# Minibinder variants against a bacterial polyketide cyclase

The target was a bacterial polyketide cyclase: MLVNVTTSSVINASVEQVWAKIRDFNGLPNWYPSVIDSHIENGEPSDKIGCIRSFNREDGLSLREQLLGLDDQKYVCTYFLLEPNKPMEDYICTIRLLPITDGDRTYIEWLANFKCLPEEETELRQNLEQVFQVGFDALSKIFSR

The starting binder was: SDDEDEARRARLRRRFKRAYEFMRRAMAEYAESGDPDLSHLEDDLEALDDAYEAAVADPDSEEAKQVFYETLKRGYERYAEPLGIKRSFAF

Folding the sequences together gives this model.
């Protein structure tokens, strides 16, 4: 079945500050807490469409993700999970920012589209919602005083 | 700068420690499970401890980090996955 998981938050920092933190495809270790380190395969630039980040997590999982789109004017980053991970297939993820003029804040949206077995949807949805919320909380901490 | 490098190394050491402690707990829990395969456990524990110490000693060593990541991957497959320990599948 086709699934969309969409989460959002508000970060108390300007859109330019938040985008500067997250736009580096190889920069995940700098803001996401469970990522130990990352490298771009074949030494490619981290902003080249089609480049692949390979990163290591504290729980022993290593992931490979391919950059599909990076729009510095609209603050959109889209990427694809390369290795098939049961239970998800065709996993595409997007982060999008919008400026909030009231208080010079940032709306952030993190969403995923994928295929899974119907019996797996509820657990996968809850798991991804938690993972994305951890990222929002981490960004809020970075930009808090 | 020296301050940025020190902060980066401190961050790496904290993450290495969390990963190490997670894996030590998974190995201990697996060893106490209903029907554990212990054939590799002593060697894997030694490898994990040695790799962790090397990574903490020099967080900038790509060789030490790669050895540590390999021990974490192997430890997950052998000891955490059989326990059904949940991980996020992507982000």
């Amino acid at each position: 079945m086709l699934v969309n998981v969409t989460t959002s938050s508000v970060i108390n920092a300007s859109v330019e500050q938040v985008w500067a933190k997250i736009r580096d495809f190889n920069g995940l270790p700098n803001w996401y807490p469970s990522v130990i380190d990352s490298h771009i395969e074949n030494g490619e630039p981290s902003d080249k469409i089609g480049c692949i980040r390979s990163f290591n997590r504290e729980d022993g999982l290593s992931l490979r993700e391919q950059l599909l789109g990076l729009d510095d004017q609209k603050y959109v980053c889209t990427y694809f999970l390369l290795e098939p991970n049961k239970p998800m297939e065709d996993y595409i993820c997007t982060i999008r920012l919008l400026p909030i003029t009231d208080g010079d804040r940032t709306y952030i949206e993190w969403l995923a589209n994928f295929k899974c077995l119907p019996e797996e949807e509820t657990e996968l949805r809850q798991n991804l919602e938690q993972v994305f919320q951890v990222g929002f909380d981490a960004l809020s901490k970075i930009f808090s005083r | 700068s020296d301050d940025e490098d020190e902060a980066r190394r401190a961050r790496l050491r904290r993450r290495f420690k969390r990963a190490y402690e997670f894996m030590r707990r998974a190995m201990a829990e697996y060893a106490e499970s209903g029907d554990p395969d212990l054939s590799h456990l002593e060697d894997d524990l030694e490898a994990l401890d040695d790799a962790y110490e090397a990574a903490v000693a020099d967080p900038d060593s790509e060789e030490a980090k790669q050895v540590f990541y390999e021990t974490l991957k192997r430890g997950y497959e052998r000891y955490a996955e059989p326990l059904g320990i949940k991980r996020s599948f992507a982000f």

Nothing here was measured; all structures and effects on binding were computed predictions.

1. The first mutant changed binder arginine 15 to valine. From helix 1, the arginine hydrogen-bonded to the target backbone at Pro29, Tyr32, Pro33 and Val35, and also touched Ile36 and Glu58. The change was predicted to impair binding, so the starting design remained the current lead. No reliable pose emerged, probably because valine's short side chain cannot donate hydrogen bonds.

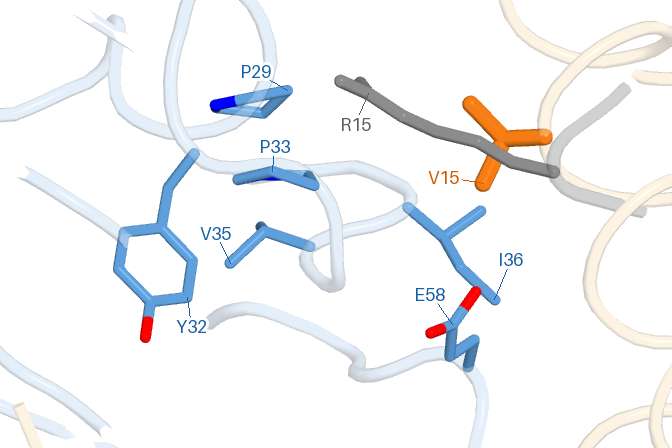
Binder arginine 15 (gray) to valine (orange), with target Pro29, Tyr32, Pro33 and Val35 in blue. Only one of the repeated predictions is pictured each time, with dashes for its possible hydrogen bonds; the text counts only contacts that most of the models share.

2. Next came binder arginine 15 to isoleucine and tyrosine 69 to lysine. Arg15 held the target backbone, while Tyr69, on helix 3, lay against target Ile36, Asp37 and Asn56, hydrogen-bonding to Asp37. The pair was predicted to impair binding severely. The binder could not be placed with confidence, plausibly because both arginine's hydrogen bonds and tyrosine's ring were gone.

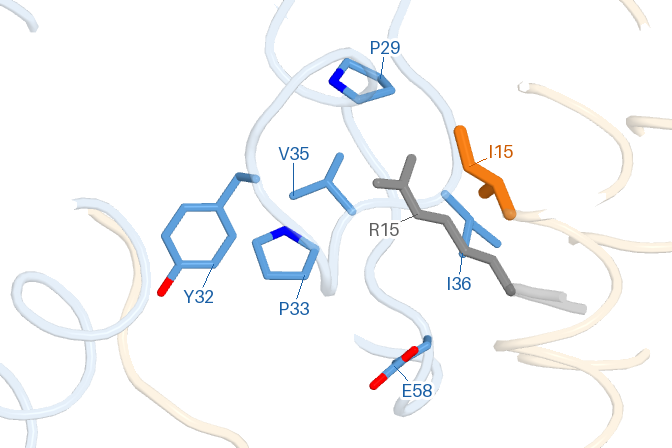
Binder arginine 15 to isoleucine, beside target Pro29, Tyr32, Pro33 and Val35.

3. This mutant combined binder tyrosine 69 to arginine with phenylalanine 91 to proline. Tyr69 bonded to target Asp37; the terminal Phe91 nestled among target Leu28, Tyr32, Val35, Phe55, Arg57, Trp110 and Val131, its backbone bonding to Tyr79. Predicted binding was greatly impaired. Without a dependable pose, the loss could not be assigned to either change.

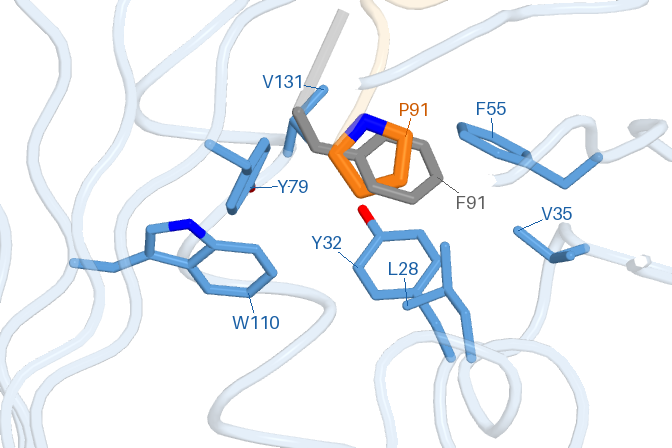
Binder phenylalanine 91 to proline, among target Tyr32, Phe55, Tyr79 and Trp110.

4. Binder lysine 65 to histidine accompanied phenylalanine 91 to isoleucine. Lys65, on helix 3, grazed target Asp37, and Phe91 occupied the aromatic pocket. Together they were predicted to impair binding. The pose was uncertain; branched isoleucine may have fitted the pocket poorly, though histidine could have contributed.

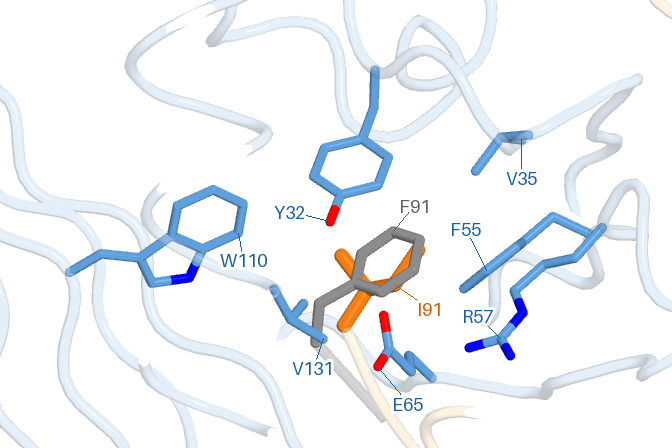
Binder phenylalanine 91 to isoleucine, among target Tyr32, Phe55 and Trp110.

5. In the binder's tail loop, serine 88 to glutamine replaced a residue that brushed target Arg57 and Leu61. Predicted binding was essentially unchanged, and the current lead stayed. Gln88 reached target Val131, and binder Phe89 met target Lys86, but the extra packing apparently added little.

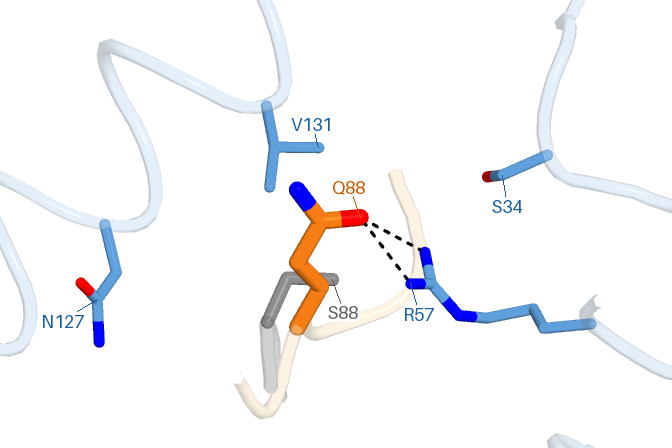
Binder serine 88 to glutamine, near target Arg57, Asn127 and Val131.

6. Binder arginine 11 to histidine was paired with arginine 87 to tyrosine. Arg11, on helix 1, lightly touched target Pro29 and Asn30; Arg87, in the tail, skimmed target Leu61. The prediction was strongly impaired binding. No trustworthy pose resulted, and those faint original contacts did not explain the loss.

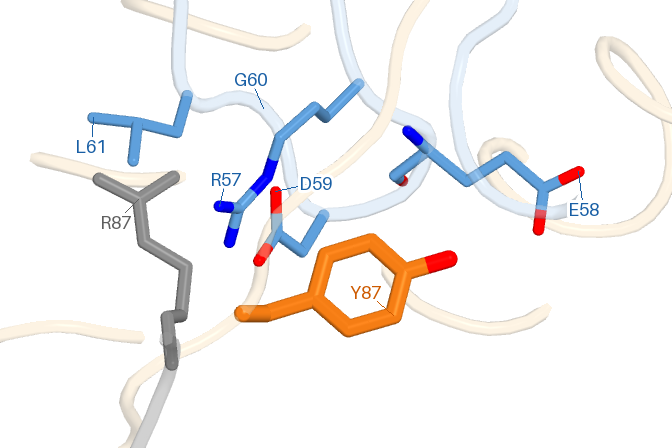
Binder arginine 87 to tyrosine, overlaid on the earlier pose near target Asp59 and Leu61.

7. On the binder's first helix, arginine 15 to methionine came with alanine 19 to asparagine. Arg15 bonded to the target backbone, and Ala19 sat against target Glu58. These changes were predicted to impair binding sharply. Placement was unreliable, perhaps because methionine offers length without a hydrogen-bond donor, or because asparagine crowded Glu58.

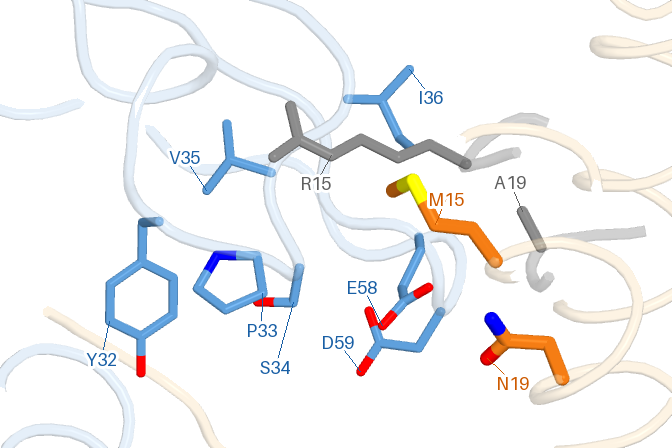
Binder arginine 15 to methionine and alanine 19 to asparagine, near target Pro33, Val35 and Glu58.

8. Binder arginine 11 to histidine returned alongside tyrosine 69 to serine. Arg11 grazed target Pro29 and Asn30, whereas Tyr69 covered target Ile36, Asp37 and Asn56. Modelled binding was heavily impaired. There was no convincing pose; serine was probably too small to replace the ring, although its effect was not isolated.

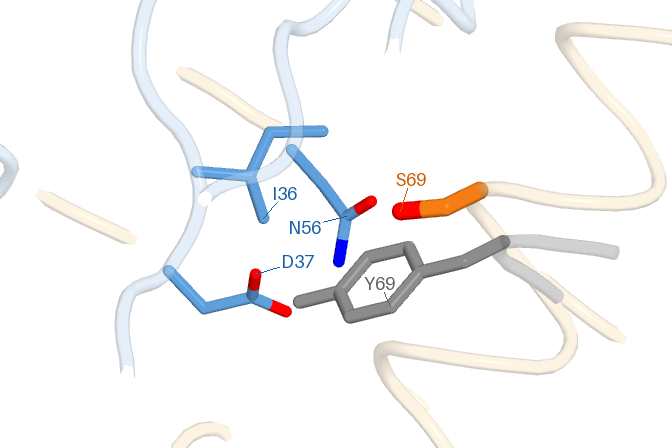
Binder tyrosine 69 to serine, facing target Ile36, Asp37 and Asn56.

9. Another mutant took binder tyrosine 69 to leucine and arginine 87 to glutamine. The former bonded to target Asp37, and the latter brushed target Leu61. A large impairment of binding was predicted. The pose was unresolved, and losing either the tyrosine hydroxyl or the arginine charge could have mattered.

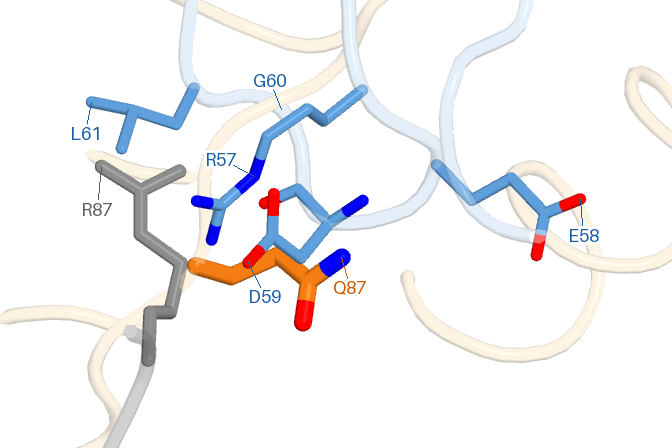
Binder arginine 87 to glutamine, overlaid on the earlier pose near target Asp59 and Leu61.

10. Binder arginine 87 to tyrosine was then tried alone, at its light contact with target Leu61. It was predicted to impair binding. No reliable pose explained why, but the positive charge may have complemented nearby target Glu58 and Asp59. The larger loss in mutant 6 suggested that binder His11 had carried an additional cost.

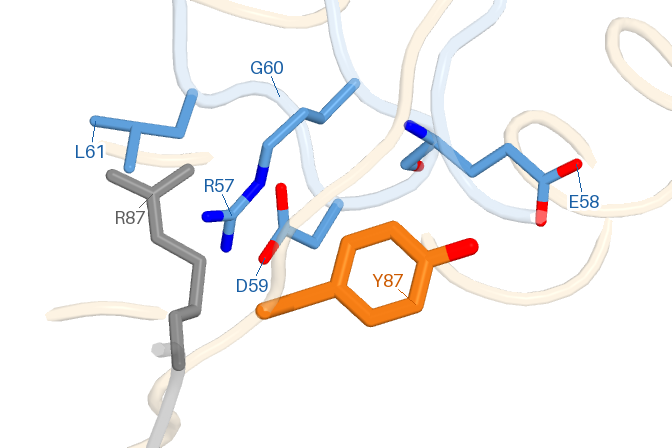
Binder arginine 87 to tyrosine, superimposed on the earlier pose beside target Glu58, Asp59 and Leu61.

11. Binder leucine 12 to arginine joined serine 88 to phenylalanine. Leu12, on helix 1, just reached target Ile36, and Ser88 skimmed target Arg57 and Leu61. Binding was predicted to be greatly impaired, leaving the starting design as the current lead. The complex was uncertain; either larger side chain might have crowded the interface.

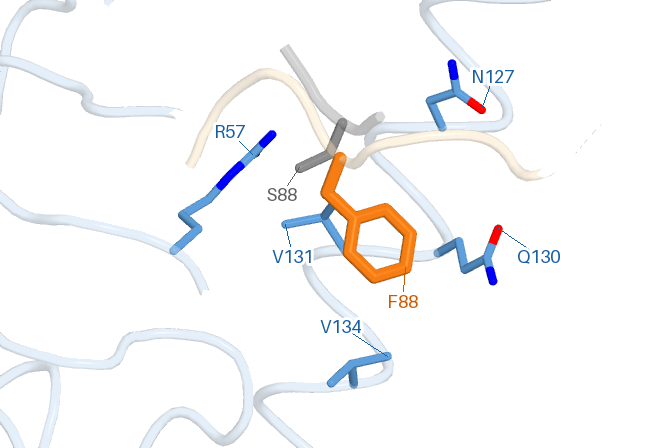
Binder serine 88 to phenylalanine, near target Arg57, Asn127 and Val131.

12. Binder tyrosine 76 to phenylalanine was combined with phenylalanine 91 to proline. Tyr76, on helix 3, grazed target Asp59, and Phe91 occupied the aromatic pocket. The pair was predicted to improve binding greatly, and this mutant became the current lead. Phe76 rested against target Asp59, while Pro91 retained target Tyr32, Phe55, Trp110 and the backbone bond to Tyr79. Binder Lys73 met target Gly60, and the backbones of binder Arg87 and Ser88 bonded to target Lys86 and Asn85, respectively. Packing was lost between binder Phe22 and target Asp59, and between binder Ala90 and target Tyr91. Compact, rigid proline may have reseated the tail, though neither change was isolated. In hindsight, binder Arg69 looked the likelier problem in mutant 3.

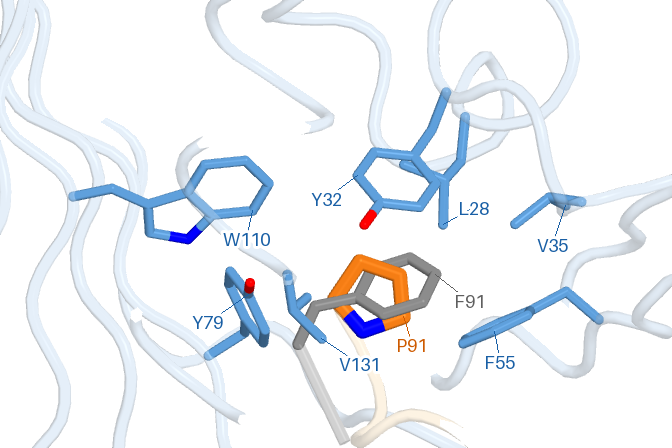
Binder phenylalanine 91 to proline, surrounded by target Tyr32, Phe55, Tyr79 and Trp110.

13. Binder lysine 73 to arginine came with proline 91 to phenylalanine. Lys73, on helix 3, touched target Gly60, and Pro91 touched target Tyr32, Phe55 and Trp110. The combination was predicted to impair binding and was dropped. Arg73 kept its contact, and Phe91 reached more of the pocket, but its backbone bond moved from target Tyr79 to Tyr91. The tail lost its bonds to target Asn85 and Lys86, along with a salt bridge from binder Arg87 to target Asp59. Fuller packing apparently came at the expense of polar contacts.

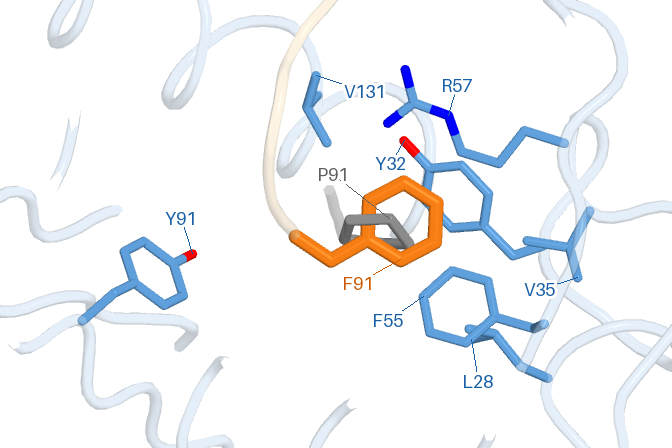
Binder proline 91 to phenylalanine, among target Leu28, Tyr32, Phe55 and Tyr91.

14. On helix 3, binder leucine 72 to serine replaced a residue in marginal contact with target Glu58, Asp59 and Gly60. This was predicted to impair binding severely and was not kept. Ser72 still grazed Asp59 and Gly60, so contacts explained little. Leucine may have supported the binder's own helical packing.

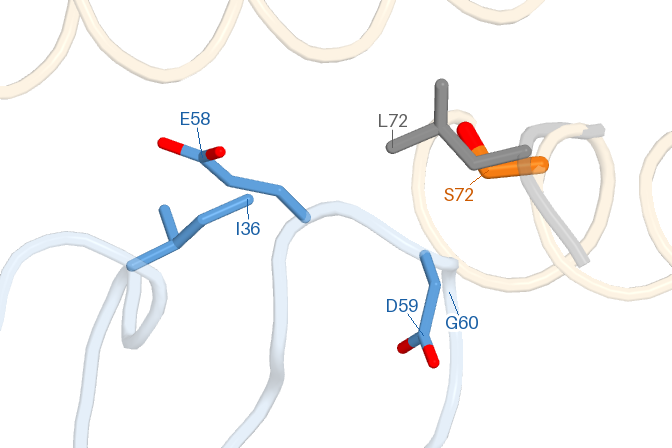
Binder leucine 72 to serine, near target Glu58, Asp59 and Gly60.

15. Binder serine 88 to aspartate altered a residue whose backbone now bonded to target Arg57 and Asn85. Predicted binding improved, making this the current lead. Asp88 preserved those bonds, hydrogen-bonded to target Asn127 and lay against Val131. Glutamine had also reached Val131 without benefit, albeit in the starting design, so the Asn127 bond seemed the likelier explanation.

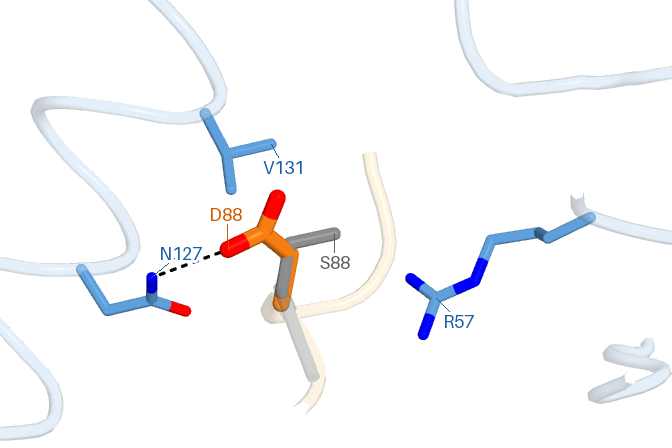
Binder serine 88 to aspartate, beside target Arg57, Asn127 and Val131.

16. Binder arginine 15 to lysine accompanied lysine 73 to arginine. Arg15 now bonded to the target backbone at Pro29, Pro33 and Val35, while Lys73 touched target Gly60. The changes were predicted to improve binding, and both were kept. Lys15 bonded to the backbone of target Pro29, Tyr32 and Val35 and lay along Val35 and Ile36; Arg73 stayed against Gly60. Unlike valine, isoleucine or methionine, lysine preserved a charged donor, which probably suited this site, though the gain could not be credited to either change alone.

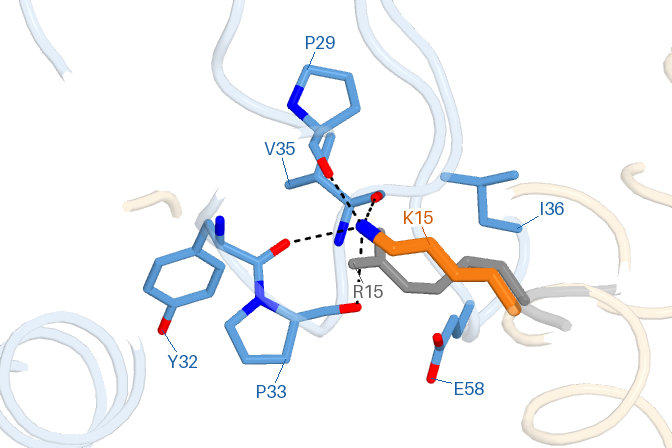
Binder arginine 15 to lysine, beside target Pro29, Tyr32, Pro33 and Val35.

Mutant 16 ranked best overall, far above the start in predicted binding, and carried Lys15, Arg73, Phe76, Asp88 and Pro91: SDDEDEARRARLRRKFKRAYEFMRRAMAEYAESGDPDLSHLEDDLEALDDAYEAAVADPDSEEAKQVFYETLRRGFERYAEPLGIKRDFAP

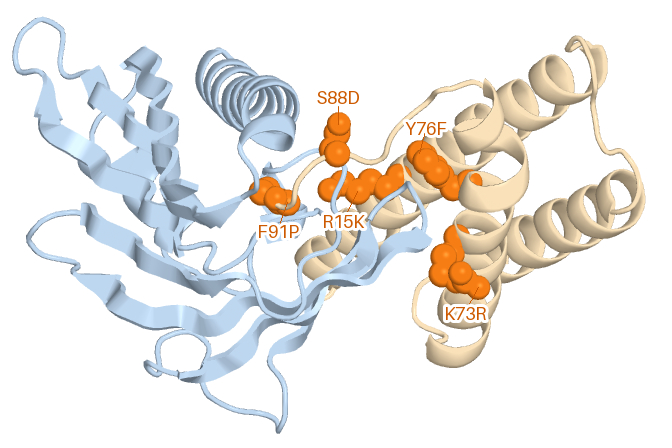
The final complex, with the target pale blue, the binder pale orange and side chains differing from the start as orange spheres.

The predictions favored a binder that held this target with two helices and a tail. On helix 1, position 15 called for a long, positively charged donor to the target backbone between Pro29 and Val35. Around it, binder Leu12 and Phe16 covered target Ile36, while binder Arg18 and Ala19 met target Glu58. On helix 3, the favored arrangement had tyrosine at 69 bonding to target Asp37, leucine at 72, and Arg73 and Phe76 against target Gly60 and Asp59.

In the tail, the predictions favored arginine at 87 to pair with target Asp59, and aspartate at 88 to reach target Asn127. Binder Phe89 covered target Met88, Leu124 and Leu128, and a compact proline at 91 sat against target Tyr32, Phe55 and Trp110. They disfavored hydrophobic residues at 15, serine at 72, tyrosine at 87, every combination that replaced Tyr69, and filling the aromatic pocket at the cost of the tail's hydrogen bonds.